User: The target is a bacterial glutaredoxin family protein, possibly a single domain of it: MNQVVVYSKPDCGLCDELKAQLQRLQRVHPFEWREVNILENAVAYEKFKEEIPVVFINGKKAFKYHLDEEEFLKRLRRAR

The starting binder is a nanobody, numbered sequentially along its chain: EVQLVESGGGLVQAGGSLRLSCVASGIKSSQSFLAWYRQPPGNERDWVATISNGTITYADSVKGRFTVSRDNAKNTLYLQMNSLEPEDTATYYCWDWQEIIWGQGTLVTVSS

Predicted structure:
Amino acid sequence: MNQVVVYSKPDCGLCDELKAQLQRLQRVHPFEWREVNILENAVAYEKFKEEIPVVFINGKKAFKYHLDEEEFLKRLRRAR
Amino acid sequence: EVQLVESGGGLVQAGGSLRLSCVASGIKSSQSFLAWYRQPPGNERDWVATISNGTITYADSVKGRFTVSRDNAKNTLYLQMNSLEPEDTATYYCWDWQEIIWGQGTLVTVSS
């Protein structure tokens, strides 16, 4: 099963929207996803503080700010 | 600052076992979010297993054959691979989701 990680922070509207989008997609498509709070991770904070939410798929950065569902599903199939 | 180094790869016959190690330097968090990936020759990197806050999950292709464990005193993540098959041939990488860093990889070759 593909591993999806979202780098986010509290009080982030775009982050909340993207997480809700992932929850909806997960109901129909098999993948696992997890959140990393950049306020608790100095490296993630320095890398992504101006780009959140950031989505990684299997260790590769795939999206920032917004998630394109069609492209997301294509990347899940490719990453297998 | 943070570096991941895999080891333990090699040549093994089908049905054999290997234990891979991923040694991390500079990681001090009690909450670990690490993963094993593998890249078969000529293919993209595939997920193998993840450990997150003590919960371990496995790809279906390795369930029951591979076991992840961790030695916190040595900052080492292990992958015990049993009942190896030729399709397990790949370069195995560890990945740290919090430090956003890959190891250099260790090659596992399973011959029939």

What is the site like?

Model: The target offers Q3, V5, Y7, R34, E35, V36 and F56 on strands, V43, A44, K47, F48 and R78 on helices, and M1, N41, N58, G59 and R80 in loops. The structures and binding effects that follow, however plausible, are computed rather than measured.

User: Would the nanobody's W97H variant be a stronger or a weaker candidate for binding?

Model: Weaker, the prediction suggests. Neither tryptophan nor the smaller, more polar histidine at this CDR3 position gives a reliable placement on the target, so contacts cannot explain the difference. The starting design stays.

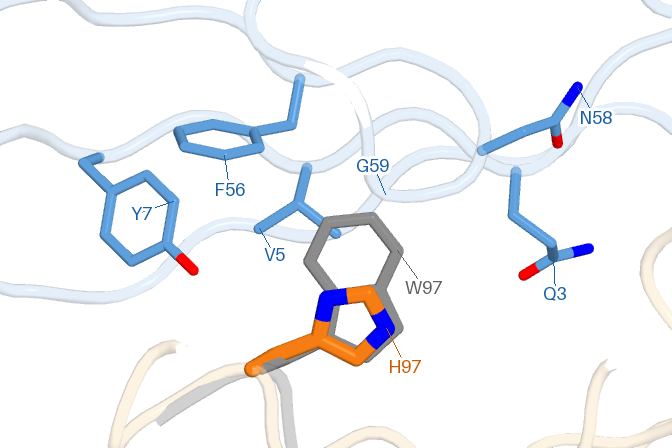
W97H, with the old side chain in gray, the new one in orange, and target residues including V5, Y7 and F56 in blue. In every panel, a dashed line is a polar contact in that particular model; the text follows the consensus of the predictions, so the two can differ.

User: Does S32Y weaken the interaction?

Model: No, the predicted interaction tightens. The nanobody previously had no dependable pose and now has one, with Y32 in CDR1 just brushing target N41. So light a contact hardly explains the gain. S32Y is carried forward.

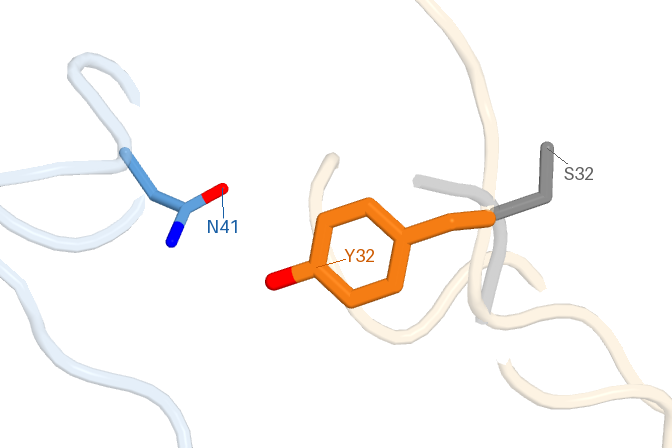
S32Y beside target N41.

User: Does E99D give the target a stronger partner than the best design so far?

Model: No, a much weaker one is predicted. E99 in CDR3 only grazes target V43, yet with aspartate the binder cannot be placed reliably. The charge is unchanged, so the shorter side chain may be responsible, though the contacts do not show how.

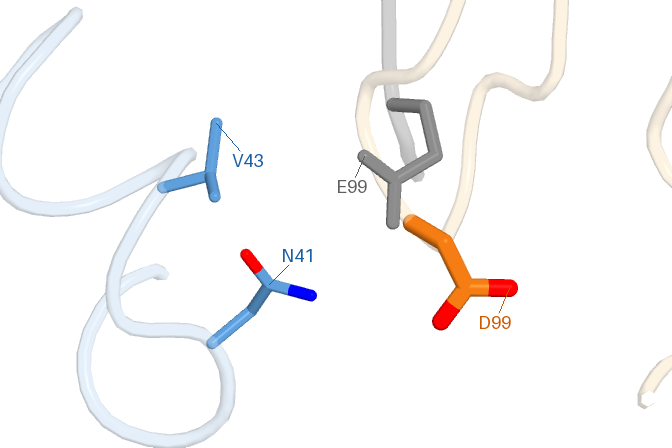
E99D with target N41 and V43.

User: Is S52W harmful or helpful?

Model: Very helpful, according to the prediction. S52 in CDR2 scarcely reaches target R34, whereas tryptophan lies against V5, R34 and V36, a strand patch that binder F33 now gives up. The broad ring probably suits the valines and the arginine's hydrocarbon stem. Hydrogen bonds also appear from binder Y37 to target N58 and from binder W102 to the backbone of target G59. The best design so far becomes S32Y/S52W.

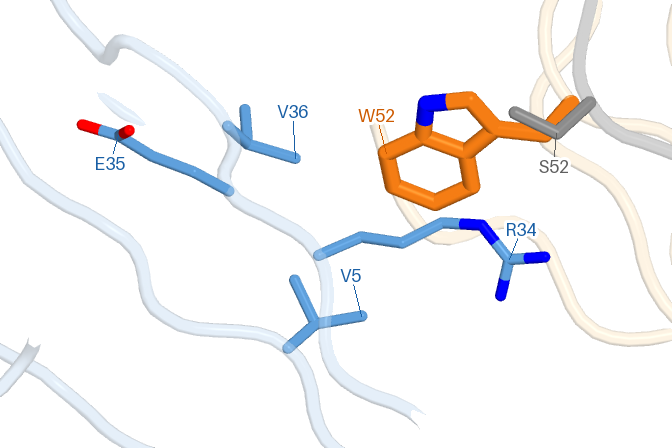
S52W with target V5, R34, E35 and V36.

User: Consider T50I/T57I. Does it raise, lower or preserve binding?

Model: It lowers predicted binding sharply. Both CDR2 threonines lightly touch target R34, and T50 also skims target Q3. With the isoleucines, no trustworthy pose emerges. Extra hydrophobic bulk may fit poorly beside these polar residues, but neither substitution can be blamed alone.

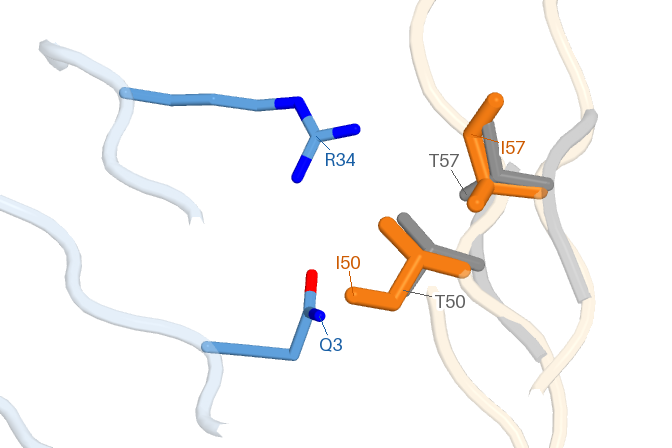
T50I/T57I laid onto the earlier design's pose, with target Q3 and R34.

User: Would W95T make a stronger or a weaker candidate?

Model: Far weaker, as modelled. W95 in CDR3 rests against target F56 and G59, while the threonine variant has no reliable placement. A small side chain probably cannot span the phenylalanine ring and the backbone that glycine leaves exposed.

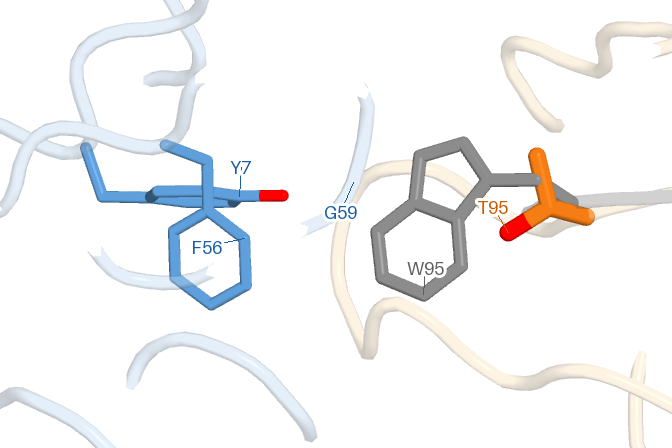
W95T laid onto the earlier design's pose, with target Y7, F56 and G59.

User: Does W97I weaken the interaction?

Model: Yes, it is predicted to weaken it greatly. In the best design so far, W97 covers target V5, N58 and G59, and its backbone hydrogen-bonds to target Y7. With isoleucine the pose becomes uncertain. Since histidine also fared worse, the position seems to need a large, flat ring system, beyond mere hydrophobicity or a small ring.

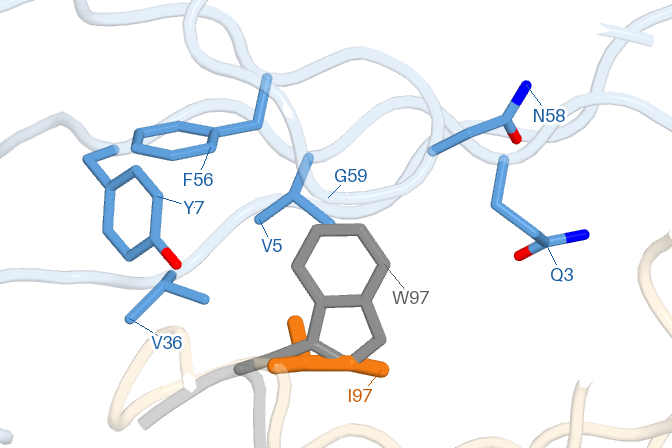
W97I among target residues including V5, Y7, N58 and G59.

User: Does W95G give the target a stronger partner than the best design so far?

Model: No, the computed partner is far weaker. Glycine removes the side chain that met target F56 and G59, and no clear binding arrangement remains. As with threonine, losing the ring is the likely cause, and glycine may also loosen the backbone.

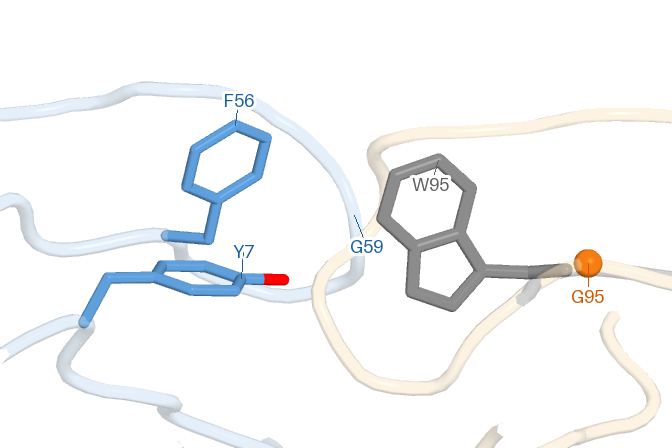
W95G laid onto the earlier design's pose, with target Y7, F56 and G59.

User: Is K28S/Q98I harmful or helpful?

Model: Helpful, by the prediction. Position 28 in CDR1 makes no lasting target contact as lysine or serine. In CDR3, Q98 leaned only on target N41, while I98 also reaches V36 and V43. Binder W97 gains contact with target Q3, and the backbone of binder E99 gains a hydrogen bond to target K47. Isoleucine meeting the valines is a plausible explanation, but the substitutions are not separated here. Both join S32Y/S52W in the best design so far.

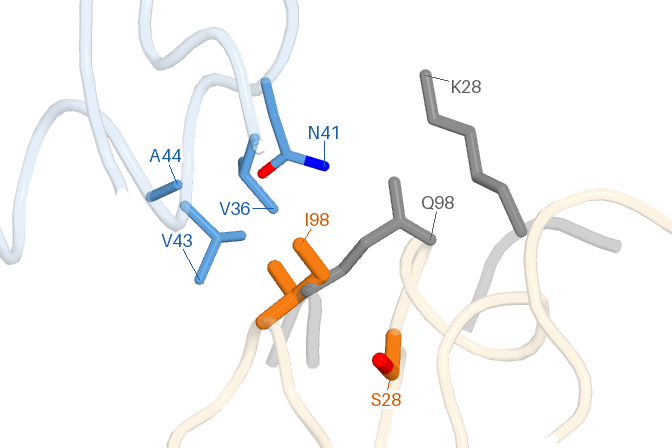
K28S/Q98I with target V36, N41, V43 and A44.

User: Consider W95R/I98V. Does it raise, lower or preserve binding?

Model: It greatly lowers modelled binding. R95 has no steady contact where tryptophan met target F56 and G59, and V98 keeps target N41 but loses V36 and V43. The pose shifts: binder F33 returns to the strand patch, binder W52 leaves target V5 and V36, and binder Y37 loses its hydrogen bond to target N58. Either substitution could contribute.

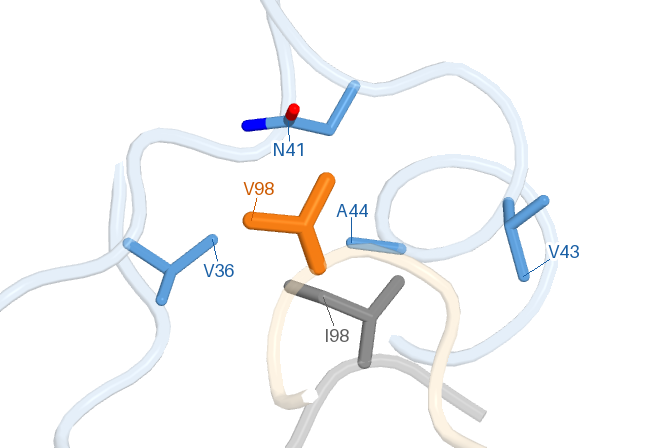
I98V with target V36, N41, V43 and A44.

User: Would E99Q make a stronger or a weaker candidate?

Model: Neither; it is predicted to be about equivalent. The hydrogen bond to target K47 comes from the binder's backbone, and glutamine keeps it. Alongside the aspartate result in an earlier design, this suggests that length matters more than charge here. E99 stays.

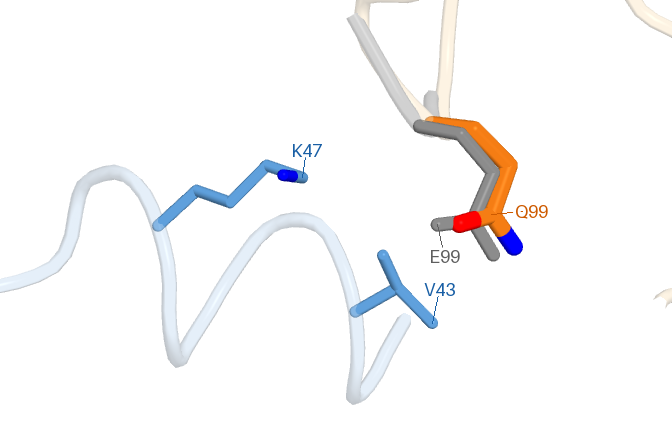
E99Q with target V43 and K47.

User: Does W95D weaken the interaction?

Model: Yes, the expected weakening is large. Tryptophan's contact with target F56 and G59 gives way to an unsettled pose. Aspartate is short and costly to bury and, like the other replacements here, lacks the aromatic face this patch appears to favor.

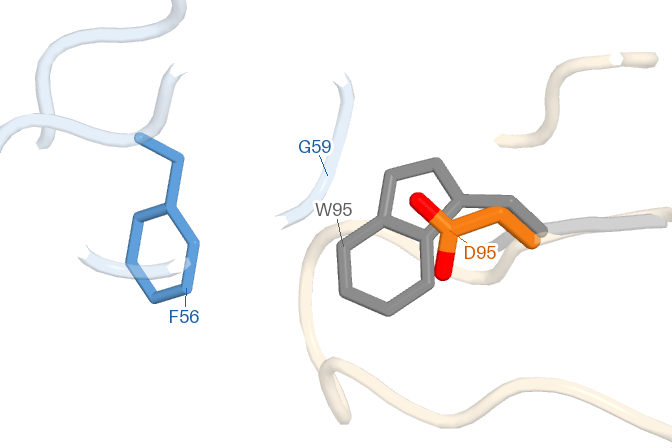
W95D with target F56 and G59.

User: Does T50R give the target a stronger partner than the best design so far?

Model: No, a far weaker one, as computed. T50 only skims target Q3 and R34. Arginine forms a hydrogen bond to target Q3 and a salt bridge with target E32, but brings its positive charge close to target R34. Repulsion or added bulk may outweigh the new bonds.

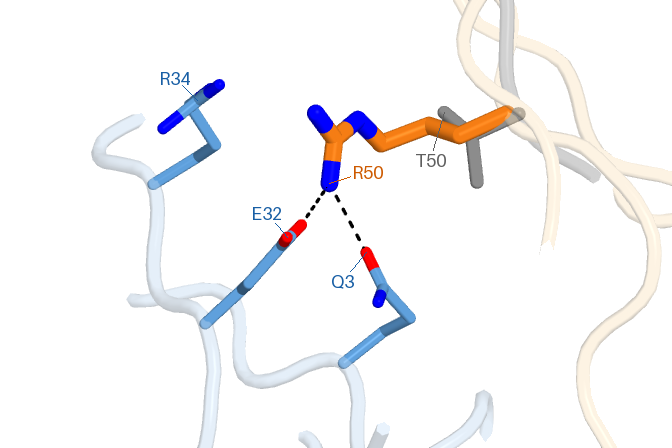
T50R with target Q3, E32 and R34.

User: Is W52Q harmful or helpful?

Model: Very harmful, the prediction indicates. Glutamine hydrogen-bonds to target R34 but gives up tryptophan's packing across V5, R34 and V36. Binder CDR3 suffers too: W97 loses target Q3, I98 loses target V43, and E99 loses its bond to target K47. With serine also inferior, a broad hydrophobic side chain here seems to steady the wider interface.

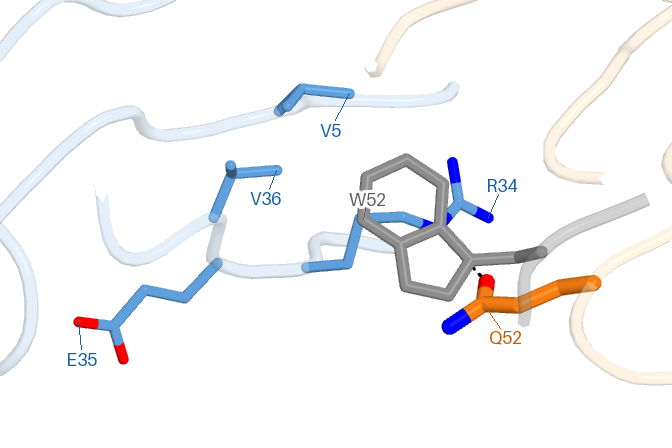
W52Q with target V5, R34, E35 and V36.

User: Consider I98T. Does it raise, lower or preserve binding?

Model: It lowers predicted binding. Threonine stays against target N41 but lets go of V36 and V43, and the backbone bond from binder E99 to target K47 disappears. Though branched like isoleucine, threonine is smaller and more polar, probably a poorer match for the valines.

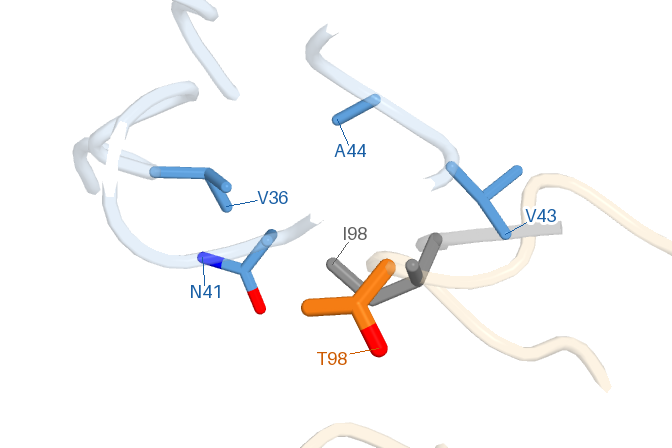
I98T with target V36, N41, V43 and A44.

User: Would I98A make a stronger or a weaker candidate?

Model: Weaker, as modelled. Where isoleucine nestles against target V36, N41 and V43, alanine merely grazes N41, V43 and A44. Binder E99 again loses its bond to target K47. Being nonpolar is apparently insufficient without the reach to fill this space.

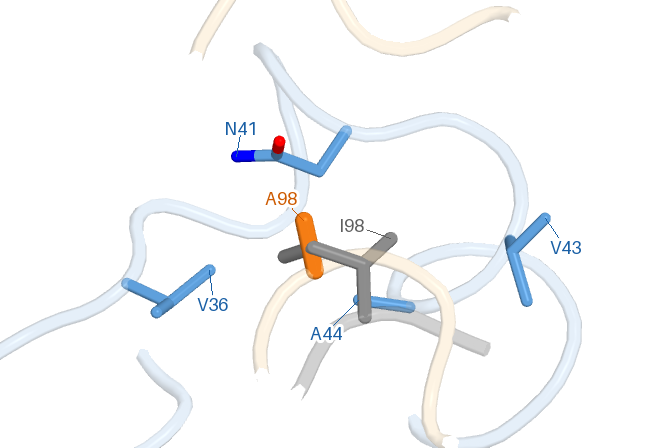
I98A with target V36, N41, V43 and A44.

User: Does T57S weaken the interaction?

Model: No, the predicted interaction is essentially unaffected. Threonine's glancing contact with target R34 becomes a hydrogen bond from serine. That bond may add little because water competes for the same groups. T57 stays.

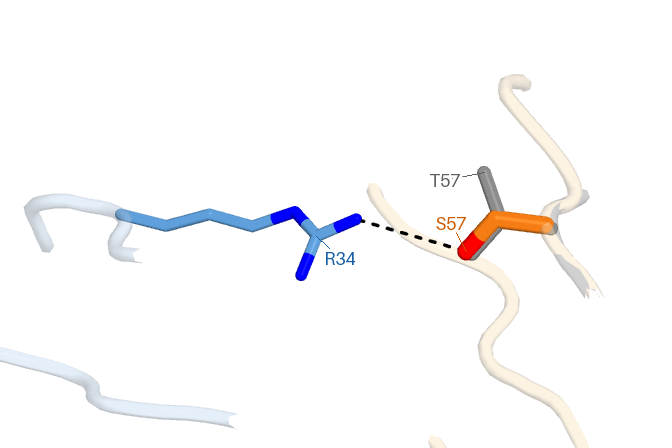
T57S beside target R34.

User: Does I100M give the target a stronger partner than the best design so far?

Model: No, a much weaker one is expected. I100 in CDR3 sits against target K47, F48 and F56. Methionine keeps these and adds target Y7, while contact with target V43 passes from binder I98 to E99. The contacts do not readily explain so large a drop, though flexible methionine may fit less snugly than branched isoleucine.

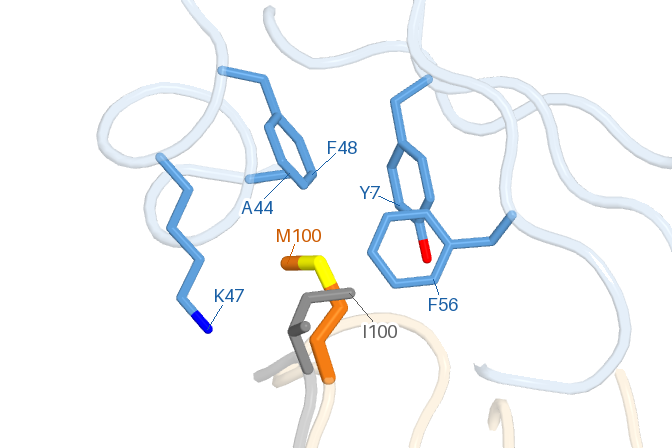
I100M with target Y7, A44, K47, F48 and F56.

User: Which design is best overall?

Model: K28S/S32Y/S52W/Q98I, which has a confidently modelled interface and is predicted to bind far better than the start: EVQLVESGGGLVQAGGSLRLSCVASGISSSQYFLAWYRQPPGNERDWVATIWNGTITYADSVKGRFTVSRDNAKNTLYLQMNSLEPEDTATYYCWDWIEIIWGQGTLVTVSS

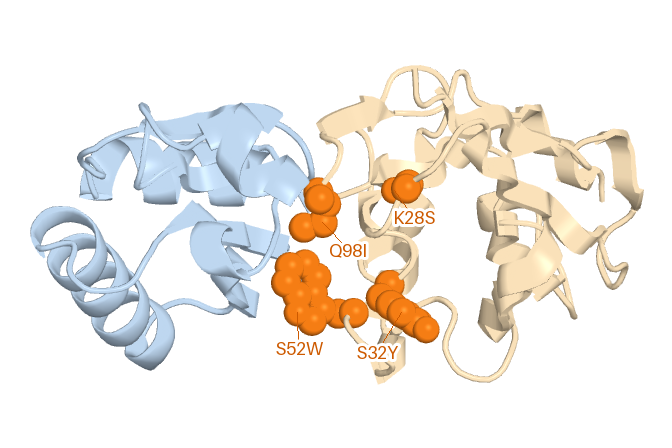
The whole final complex, with the target in pale blue, the binder in pale orange, and side chains that differ from the start as orange spheres.

User: What does this target want from a binder?

Model: The predictions favor broad aromatic side chains, with binder W52 over target V5, R34 and V36, W95 against target F56 and G59, and W97 across target Q3, V5, N58 and G59. They also favor branched hydrophobic ones, with binder I98 at target V36, N41 and V43, and I100 at target K47, F48 and F56. Tyrosine is preferred to serine at binder position 32, for unclear reasons.

Around this core, the backbones of binder W97 and E99 hydrogen-bond to target Y7 and K47, respectively. In the binder's framework, Y37 hydrogen-bonds to target N58, D46 forms a salt bridge with target R80, W47 meets target M1 and Q3, and W102 meets target G59, though no substitution tests these. Glutamine is tolerated at binder position 99, as is serine at 57.

The predictions argue against replacing the binder's tryptophans at 52, 95 or 97, shrinking 98, shortening 99, putting methionine at 100, placing arginine at 50 beside target R34, or using isoleucine at both 50 and 57. They reward well-fitted hydrophobic packing more consistently than added side-chain hydrogen bonds or salt bridges.